Engineering an antibody Fv against a 4Fe-4S ferredoxin

An acidic, loop-rich surface poses a chemical problem: its carboxylates and exposed backbone groups are well solvated, and a binder must compensate for the water it displaces. The site on this 4Fe-4S ferredoxin from a Planctomycetota bacterium mixed such groups with small nonpolar patches.

Target sequence: MARLIHDEKLCTGCRTCMMVCAVVNQGAANPKKAALRIVPHMPEPRFSAVVCNQCGHCADVCPNDAIEKRDGVYVINADNCTACYSCVDECPQNAIFTHPDMETPIKCVLCGECVQECPRSALSIAD

Starting Fv: VH: EVQLVESGGDLVKPGGSLKLSCAASRFTFSKHAMSWVRQTPDKRLEWVATISNKGKKKYYPDSVKGRFTISRDNAKNTLYLQMSSLRSEDTAMYYCAREDKGILDYWGQGTSVTVSS VL: DVVMTQTPLSLPVSLGDQASISCRSSQSALRKYGDLLLHWYLQKPGQSPKVLMYKASNRASGVSDRFSGSGSGTDFTLKISRVEAEDLGVYFCSQDKFVQTTFGAGTKLELK

Folding the sequences together gives this model.
């Protein structure tokens, strides 16, 4: 199962990945609309990432059948979503996000744009 | 205004079976998850079952799992509850309820089920 | 499992009184996205339950502003500023966890 992998040893915390994700997937230069989060651990110079591992639990808990597996990736169908947010609350990785300007939750779709744009190559897609 | 009408409640003996129906109207039934909630004679409310809007997912508490089956027919705008291996503690008023944005916003009038020798 | 504890179980009042009903949850109703998934239902005599308040403090459509809800985390309160005859009945609190809804035992608001 393909999924996004983050390597803390390479990450500098620049958050380019979050900006790219938000621009490409939401049309907004707002990193709070990204489908991943870079988490600082100050005072340590260490940055971890909250990323979806494509486990599919969100689809199991969606009472509106709005989350489908397409080409190995779990995707929220906005036409079926009623914004009950069960998927946000139940995500084991805490990797489904909300934003006040959006009804539909935000989840990684493995588009790979963050991988291509990370200046330190801290992100990759692996089986 | 949303309308939900339950039917099929009856007096049955322990070990018996019964199928409840809920006729839905005045909303797009297929876009909403639906639930059954029962009210026991002591007036306590207990969630019994939930079905996703397309019927792909069904959820039950342990108290009824394996004995009750929720289903829906979106072409007929009807919700069902098939009950089997009925026990005296299943005696209750059974309500169907619509889910919207995580809330049970509209409830029917209920149908009465009595399980007695 | 979530346990919802309501107090009092019976609340005798005179019309025009202020009334206050408490609901305590064994687990926080605060969700990761900031909502409080604590709701109030009113069951009037001979009727089915009807949503009264949702997400702790929001009144359902058509509910009088005499009703207010407050609380955070595990402790919640429903207040009625001036009780009217139409307010009589049984009040239930509930918490959603995933698709499971857990209800309190109810508080019967009745005339003295």
């Amino acid at each position: 199962m393909a999924r996004l992998i983050h390597d803390e040893k390479l990450c500098t915390g620049c958050r380019t990945c979050m900006m790219v994700c938000a621009v490409v997937n939401q049309g907004a230069a707002n990193p709070k609309k990204a489908a991943l989060r870079i988490v600082p651990h100050m005072p340590e110079p260490r940055f971890s990432a909250v990323v979806c591992n494509q486990c599919g639990h969100c689809a199991d808990v969606c009472p509106n059948d709005a989350i489908e597996k397409r080409d190995g990736v779990y995707v929220i169908n906005a036409d079926n979503c009623t914004a009950c947010y069960s998927c946000v609350d139940e995500c084991p990785q805490n990797a489904i996000f909300t934003h006040p300007d959006m009804e539909t939750p935000i989840k990684c779709v493995l588009c790979g744009e963050c991988v291509q744009e990370c200046p330190r190559s801290a992100l990759s897609i692996a089986d | 205004e949303v309308q939900l009408v339950e039917s099929g409640g009856d007096l049955v003996k322990p070990g018996g079976s019964l199928k409840l129906s809920c006729a839905a109207s005045r909303f797009t039934f297929s876009k909403h998850a639906m639930s059954w909630v029962r009210q026991t004679p002591d007036k306590r409310l207990e969630w019994v079952a939930t079905i996703s809007n397309k019927g792909k997912k069904k959820y039950y508490p342990d108290s009824v799992k394996g004995r009750f089956t929720i289903s829906r027919d979106n072409a007929k705008n009807t919700l069902y509850l098939q009950m089997s291996s009925l026990r005296s503690e299943d005696t209750a008023m059974y309500y169907c309820a619509r889910e919207d944005k995580g809330i049970l916003d509209y409830w029917g009038q209920g149908t009465s089920v009595t399980v007695s020798s | 499992d979530v346990v919802m504890t309501q107090t009092p179980l019976s609340l005798p009042v005179s019309l025009g009184d202020q009334a206050s009903i408490s609901c305590r949850s064994s687990q926080s109703a605060l969700r990761k996205y900031g909502d409080l998934l604590l709701h109030w239902y009113l069951q009037k005599p001979g009727q089915s339950p009807k949503v009264l308040m949702y997400k702790a403090s929001n009144r359902a459509s058509g509910v009088s502003d005499r009703f207010s809800g407050s609380g955070s985390g595990t402790d919640f309160t429903l207040k009625i500023s001036r009780v009217e005859a139409e307010d009589l009945g049984v009040y239930f609190c509930s918490q959603d966890k995933f698709v499971q809804t857990t209800f309190g035992a109810g508080t019967k608001l009745e005339l003295k």

Binder residues carry the prefix VH or VL, target residues have none, and numbering is sequential along each chain. All structures and outcomes below were computed, and none was measured in an assay.

In the starting model, CDR-H2 lay against D60 and the target loop from P63 to D65. CDR-L1 met Y85, V88 and D89, while CDR-L3 reached V61, P63 and E90.

Mutant 1. VH K101R was combined with VL F98G. The lysine, in CDR-H3, had formed a salt bridge with E103, and the phenylalanine, in CDR-L3, had rested against V61 and E90. The predicted verdict was an impaired binder relative to the start, which remained the working design. The Fv could not be placed reliably. Arginine preserves charge whereas glycine removes a whole ring, so lost packing was the likelier cause, although the edits were not separated.

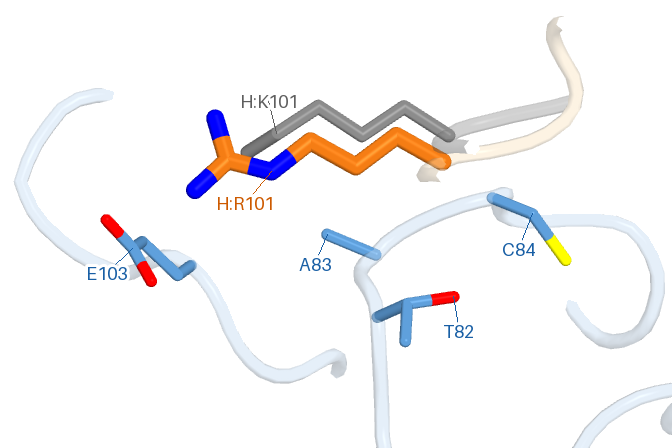
VH K101R near T82, A83, C84 and E103, with the old side chain gray, the new one orange and target residues blue. Each close-up shows one of several predicted models, with close polar atoms joined by dashes; the text counts only contacts that most of the models share.

Mutant 2. VL F98D alone replaced the ring that lay against V61 and E90. If this edit were made, the prediction ran, binding would probably be compromised. No dependable pose emerged. Aspartate presumably covered the valine poorly and brought a negative charge close to the glutamate.

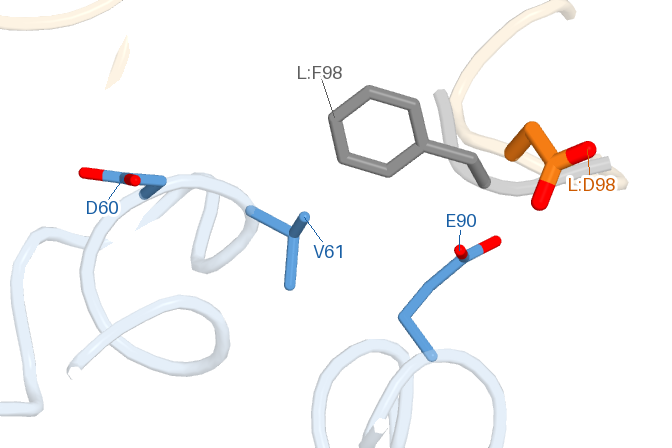
VL F98D near D60, V61 and E90.

Mutant 3. VL F98H put a different aromatic ring beside V61 and E90. The mutant was expected to bind worse than the working design, and its placement was uncertain. Histidine is smaller and more polar than phenylalanine, which suggested that this position needed hydrophobic bulk as well as a flat shape.

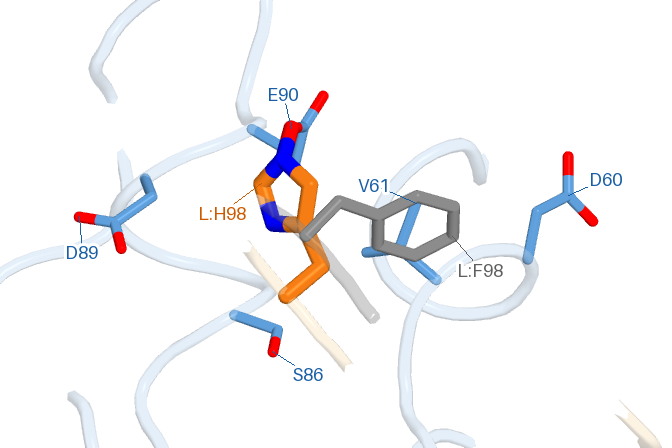
VL F98H near D60, V61, S86, D89 and E90.

Mutant 4. VH K54L was paired with VL Y33R. The CDR-H2 lysine had leaned on D65 and hydrogen-bonded to it through its own backbone, while the CDR-L1 tyrosine had covered Y85 and V88. Put simply, the pair made the Fv stick more tightly in the prediction, and both edits entered the working design. Leucine kept the D65 contacts, arginine added T98 to the tyrosine's partners, and VH K57 gained a salt bridge with D60. Moving a positive charge from VH to VL may have suited the surface, but this comparison could not apportion the credit.

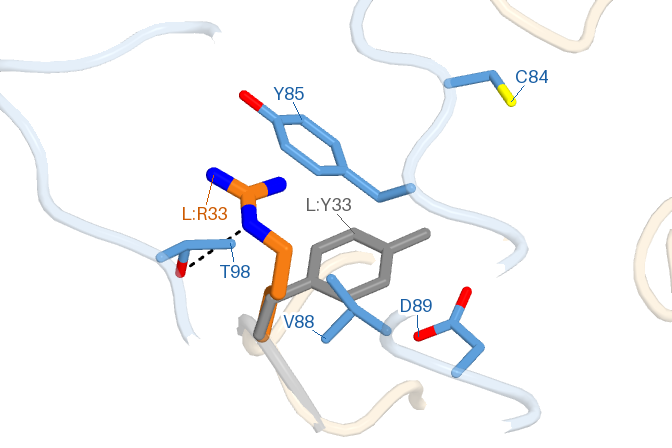
VL Y33R near C84, Y85, V88, D89 and T98.

Mutant 5. VH N53Y was made with VL R31Y. The asparagine had shared a backbone hydrogen bond with P63 and had both touched and hydrogen-bonded to N64; the arginine had lain against D89. In the computation, the edits appeared to compromise binding severely, and they were dropped. No credible complex was obtained. Either bulky ring may have disrupted a closely fitted polar site.

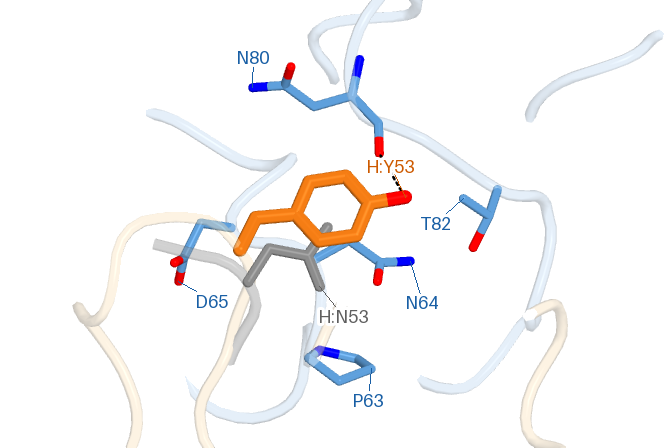
VH N53Y near P63, N64, D65, N80 and T82.

Mutant 6. VH N53D and VH G55A altered the asparagine that held P63 and N64 and a glycine that only grazed D65. These CDR-H2 edits favored predicted binding, and both were carried forward. Aspartate preserved the asparagine's contacts, and alanine remained peripheral. Elsewhere, VH K101 reached T82 and the VL K32 backbone bonded to D89, while VL V99 eased away from P63. The unchanged local contacts did not explain the gain.

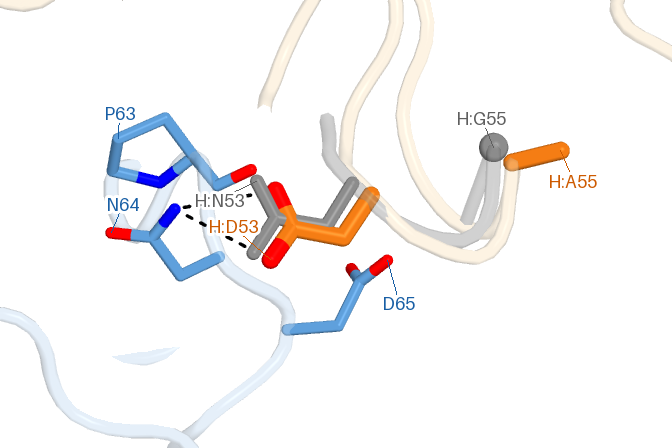
VH N53D and VH G55A near P63, N64 and D65.

Mutant 7. VH K56N and VH K57D replaced lysines that had rested on D65 and D60, respectively. The computed verdict was a greatly impaired binder, so the working design stood. The mutant had no reliable pose. Removing positive charges and adding a negative one beside target aspartates probably turned attraction into repulsion.

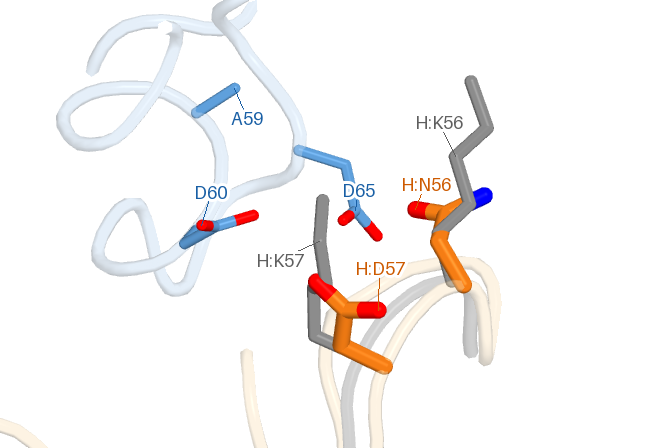
VH K57D and VH K56N, superimposed on the earlier design's pose, near A59, D60 and D65.

Mutant 8. VH D53E was combined with VL K32R. The aspartate had held P63 and N64, while the lysine had hydrogen-bonded to N94 and the backbone of V88, D89 and C91, besides lying against D89. According to the model, these edits would probably weaken binding, and neither was kept. Glutamate retained the P63 backbone bond but lost the hydrogen bond to N64. Arginine settled on V88 and N94, giving up D89 and C91, although VL V99 regained P63. Both edits conserved charge, so side-chain length and hydrogen-bond geometry probably mattered.

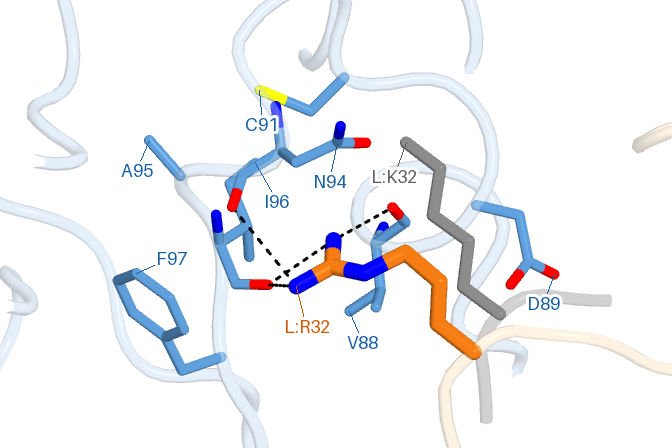
VL K32R near V88, D89, C91 and N94.

Mutant 9. VH L54K restored the original lysine where leucine had touched D65 and bonded to it through the backbone. The Fv was predicted to bind worse, and leucine stayed. The D65 contacts survived, but the hydrogen bonds from VH D53 to N64 and from the VL K32 backbone to D89 disappeared, as did the contact of VH K101 with T82. This reversion isolated a benefit of leucine, perhaps in positioning the loop. A nearby carboxylate was not enough to make lysine preferable.

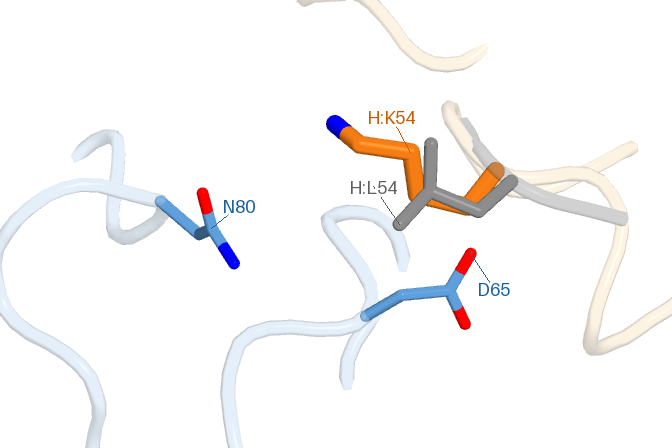
VH L54K near D65 and N80.

Mutant 10. VH L54H exchanged the same leucine beside D65 for a polar ring. In the model, this edit appeared to reduce binding and was set aside. Histidine kept the backbone bond but no longer packed against D65, and the bonds from VH D53 to N64 and from the VL K32 backbone to D89 were again lost. Added contacts of VL R33 with V88 and VL F98 with H57 did not compensate. As with lysine, a more polar residue seemed to support the surrounding interface less well.

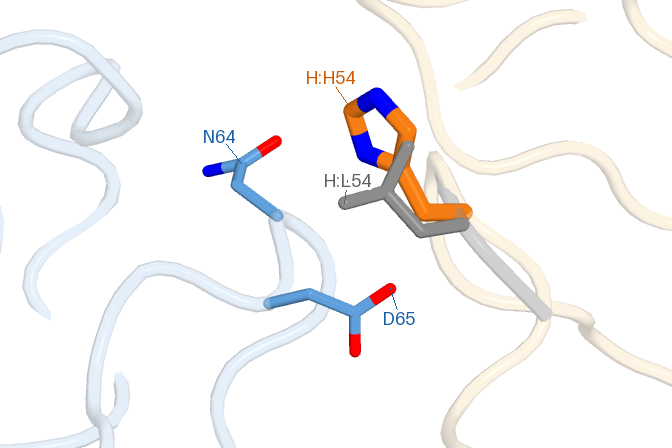
VH L54H near N64 and D65.

Mutant 11. VH A33S accompanied VH D53E. The CDR-H1 alanine had sat against P63, and the aspartate had bonded to P63 and N64. Together the edits strongly disfavored predicted binding and were discarded. No trustworthy pose remained. Because the glutamate had allowed a pose in mutant 8, suspicion fell on the serine hydroxyl beside the nonpolar proline, though serine was never tested alone.

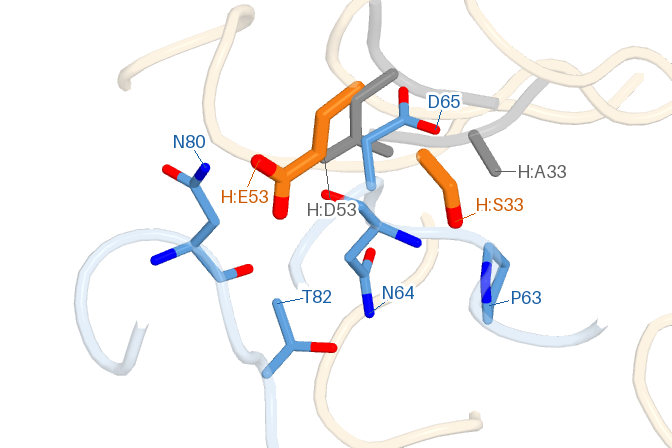
VH D53E and VH A33S near P63, N64, D65, N80 and T82.

Mutant 12. VL R31N and VL F98L changed the arginine against D89 and the phenylalanine against V61 and E90. The modelled verdict was a weaker binder than the working design. Asparagine still touched D89, but leucine kept only E90, and VH A33 lost P63. Among other shifts, VL R33 gained a salt bridge with D89. Poorer coverage of V61 and P63 may have outweighed that gain, though removing the arginine could also have contributed.

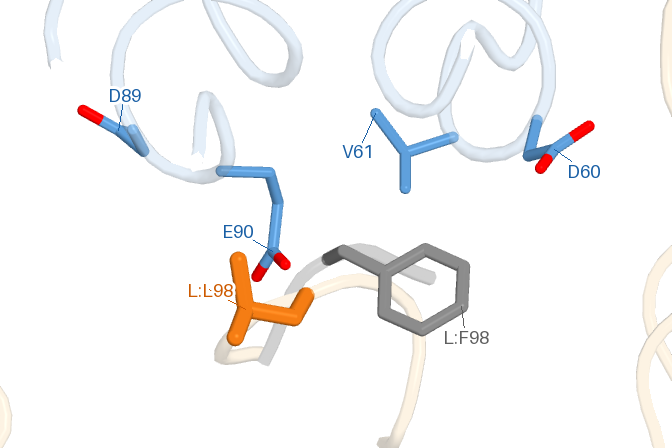
VL F98L near D60, V61, D89 and E90.

Mutant 13. VH S52I was paired with VL V99M. The serine had nestled against P63 and hydrogen-bonded to D65, while the valine had only brushed V61 and P63. In short, the mutant was predicted to stick far less tightly, and it was not retained. Its position on the target was unresolved. Both edits added bulk near P63, and isoleucine also removed a hydroxyl, so crowding and a lost hydrogen bond were plausible causes.

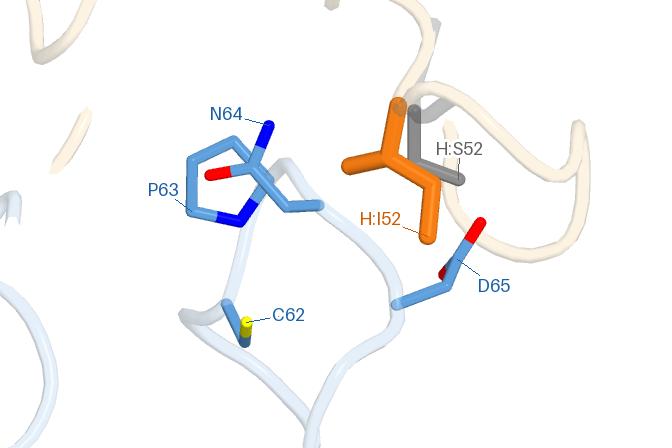
VH S52I, superimposed on the earlier design's pose, near C62, P63, N64 and D65.

Mutant 14. VH G102L added a side chain to a CDR-H3 position that had made no consistent contact with the target. By computation, the edit appeared to boost binding greatly, and it joined the working design. Leucine itself only skimmed P63, C84 and S86. However, VL R31 gained a salt bridge with D89 and hydrogen bonds to the backbone of C84 and Y85, while VL K32 lost the bond from its own backbone to D89. The benefit was probably partly indirect, with leucine filling space or restraining CDR-H3 so that VL seated better.

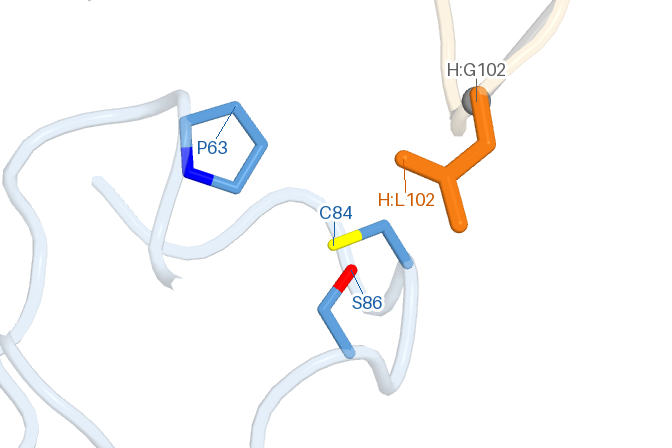
VH G102L near P63, C84 and S86.

Mutant 15. VH D53N was made with VH Y59T. The aspartate had engaged P63 and N64, and the CDR-H2 tyrosine had hydrogen-bonded to the D60 backbone. With these edits, binding would probably suffer, the model indicated, so the working design was unchanged. Asparagine kept the P63 bond and bonded to the backbone of N64 and D65, but threonine made no lasting contact, and VL R31 lost its bond to Y85. Threonine was probably too short to reach D60, although the reversion may have shared the blame.

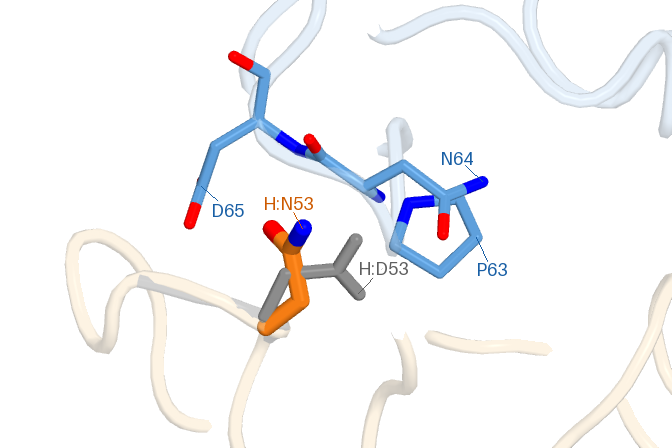
VH D53N near P63, N64 and D65.

Mutant 16. VH S52R replaced the serine that touched P63 and bonded to D65. The Fv was expected to bind far worse, and serine was kept. No convincing pose was found. Although arginine complemented D65 in charge, it probably did not fit, in agreement with the isoleucine of mutant 13.

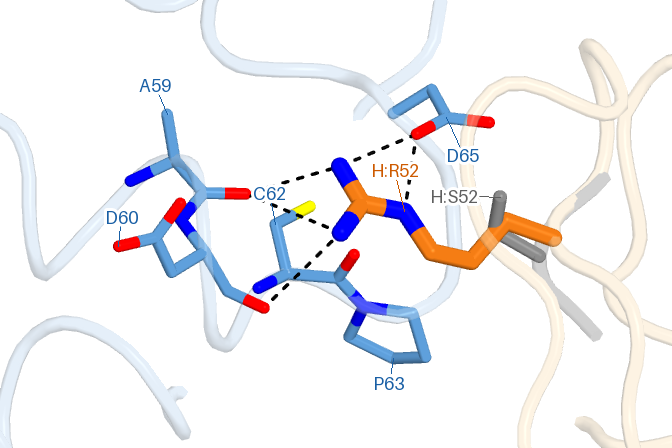
VH S52R near A59, D60, C62, P63 and D65.

Mutant 17. VH Y59G was combined with VL F98V. The tyrosine had bonded to the D60 backbone, and the phenylalanine by now lay against V61 and S86. These edits disfavored computed binding and were not adopted. Glycine lost hold of the target, and valine reached only V61. VH K57 traded its D60 salt bridge for bonds to the backbone of A59 and C62, the VH A55 backbone bonded to D65, and VH A33 lost P63. The new hydrogen bonds apparently could not replace the reach and surface of the aromatic side chains.

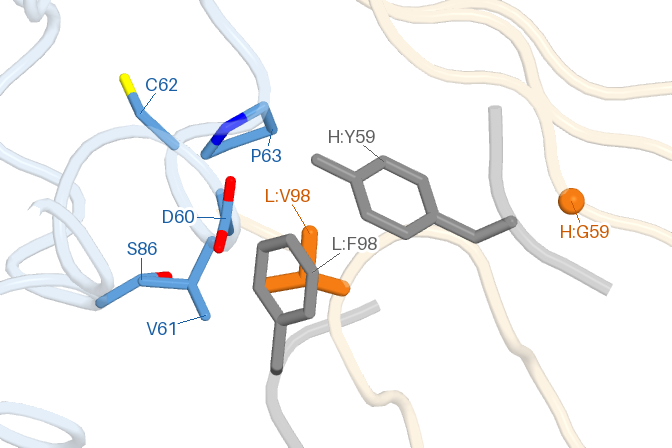
VL F98V and VH Y59G near D60, V61, C62, P63 and S86.

The best design overall was mutant 14, which carried VH N53D, VH K54L, VH G55A, VH G102L and VL Y33R. It was predicted to bind far better than the starting Fv, with moderate confidence in the modelled interface.

Final Fv: VH: EVQLVESGGDLVKPGGSLKLSCAASRFTFSKHAMSWVRQTPDKRLEWVATISDLAKKKYYPDSVKGRFTISRDNAKNTLYLQMSSLRSEDTAMYYCAREDKLILDYWGQGTSVTVSS VL: DVVMTQTPLSLPVSLGDQASISCRSSQSALRKRGDLLLHWYLQKPGQSPKVLMYKASNRASGVSDRFSGSGSGTDFTLKISRVEAEDLGVYFCSQDKFVQTTFGAGTKLELK

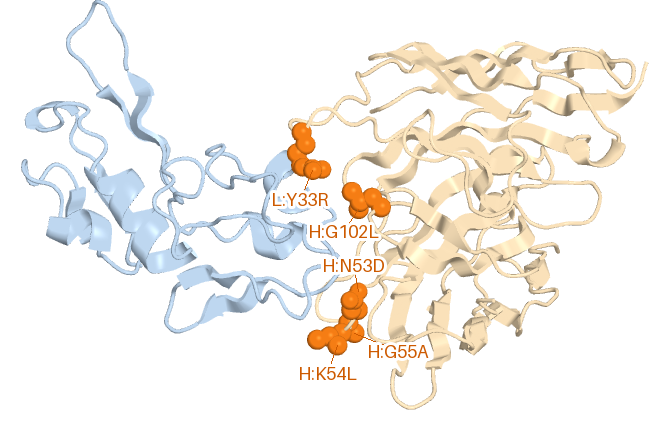
The final complex, with the target pale blue, the binder pale orange and side chains that differ from the start as orange spheres.

The predictions favored a close fit around P63, N64 and D65: small side chains at VH A33 and VH S52, a short hydrogen-bonding residue at VH D53 (introduced together with VH A55), and an aliphatic one at VH L54. Around this center, they favored positive VH K56 and VH K57 beside D65 and D60, and the reach of VH Y59 to the D60 backbone. Basic VL R31 and VL K32 held D89 and the neighboring backbone, with VL R33 against Y85. Hydrophobic bulk was preferred at VL F98, over V61, and at VH L102, which gave the clearest gain from a single edit.

The predictions argued against enlarging VH S52 or VH D53, placing an acid beside D60, or making VL F98 smaller or more polar. Single edits supported the preferences at VH positions 52, 54 and 102 and VL position 98, while the rest were inferred from pairs. Even on this acidic surface, positive charge appeared to help only where the side chain also fitted.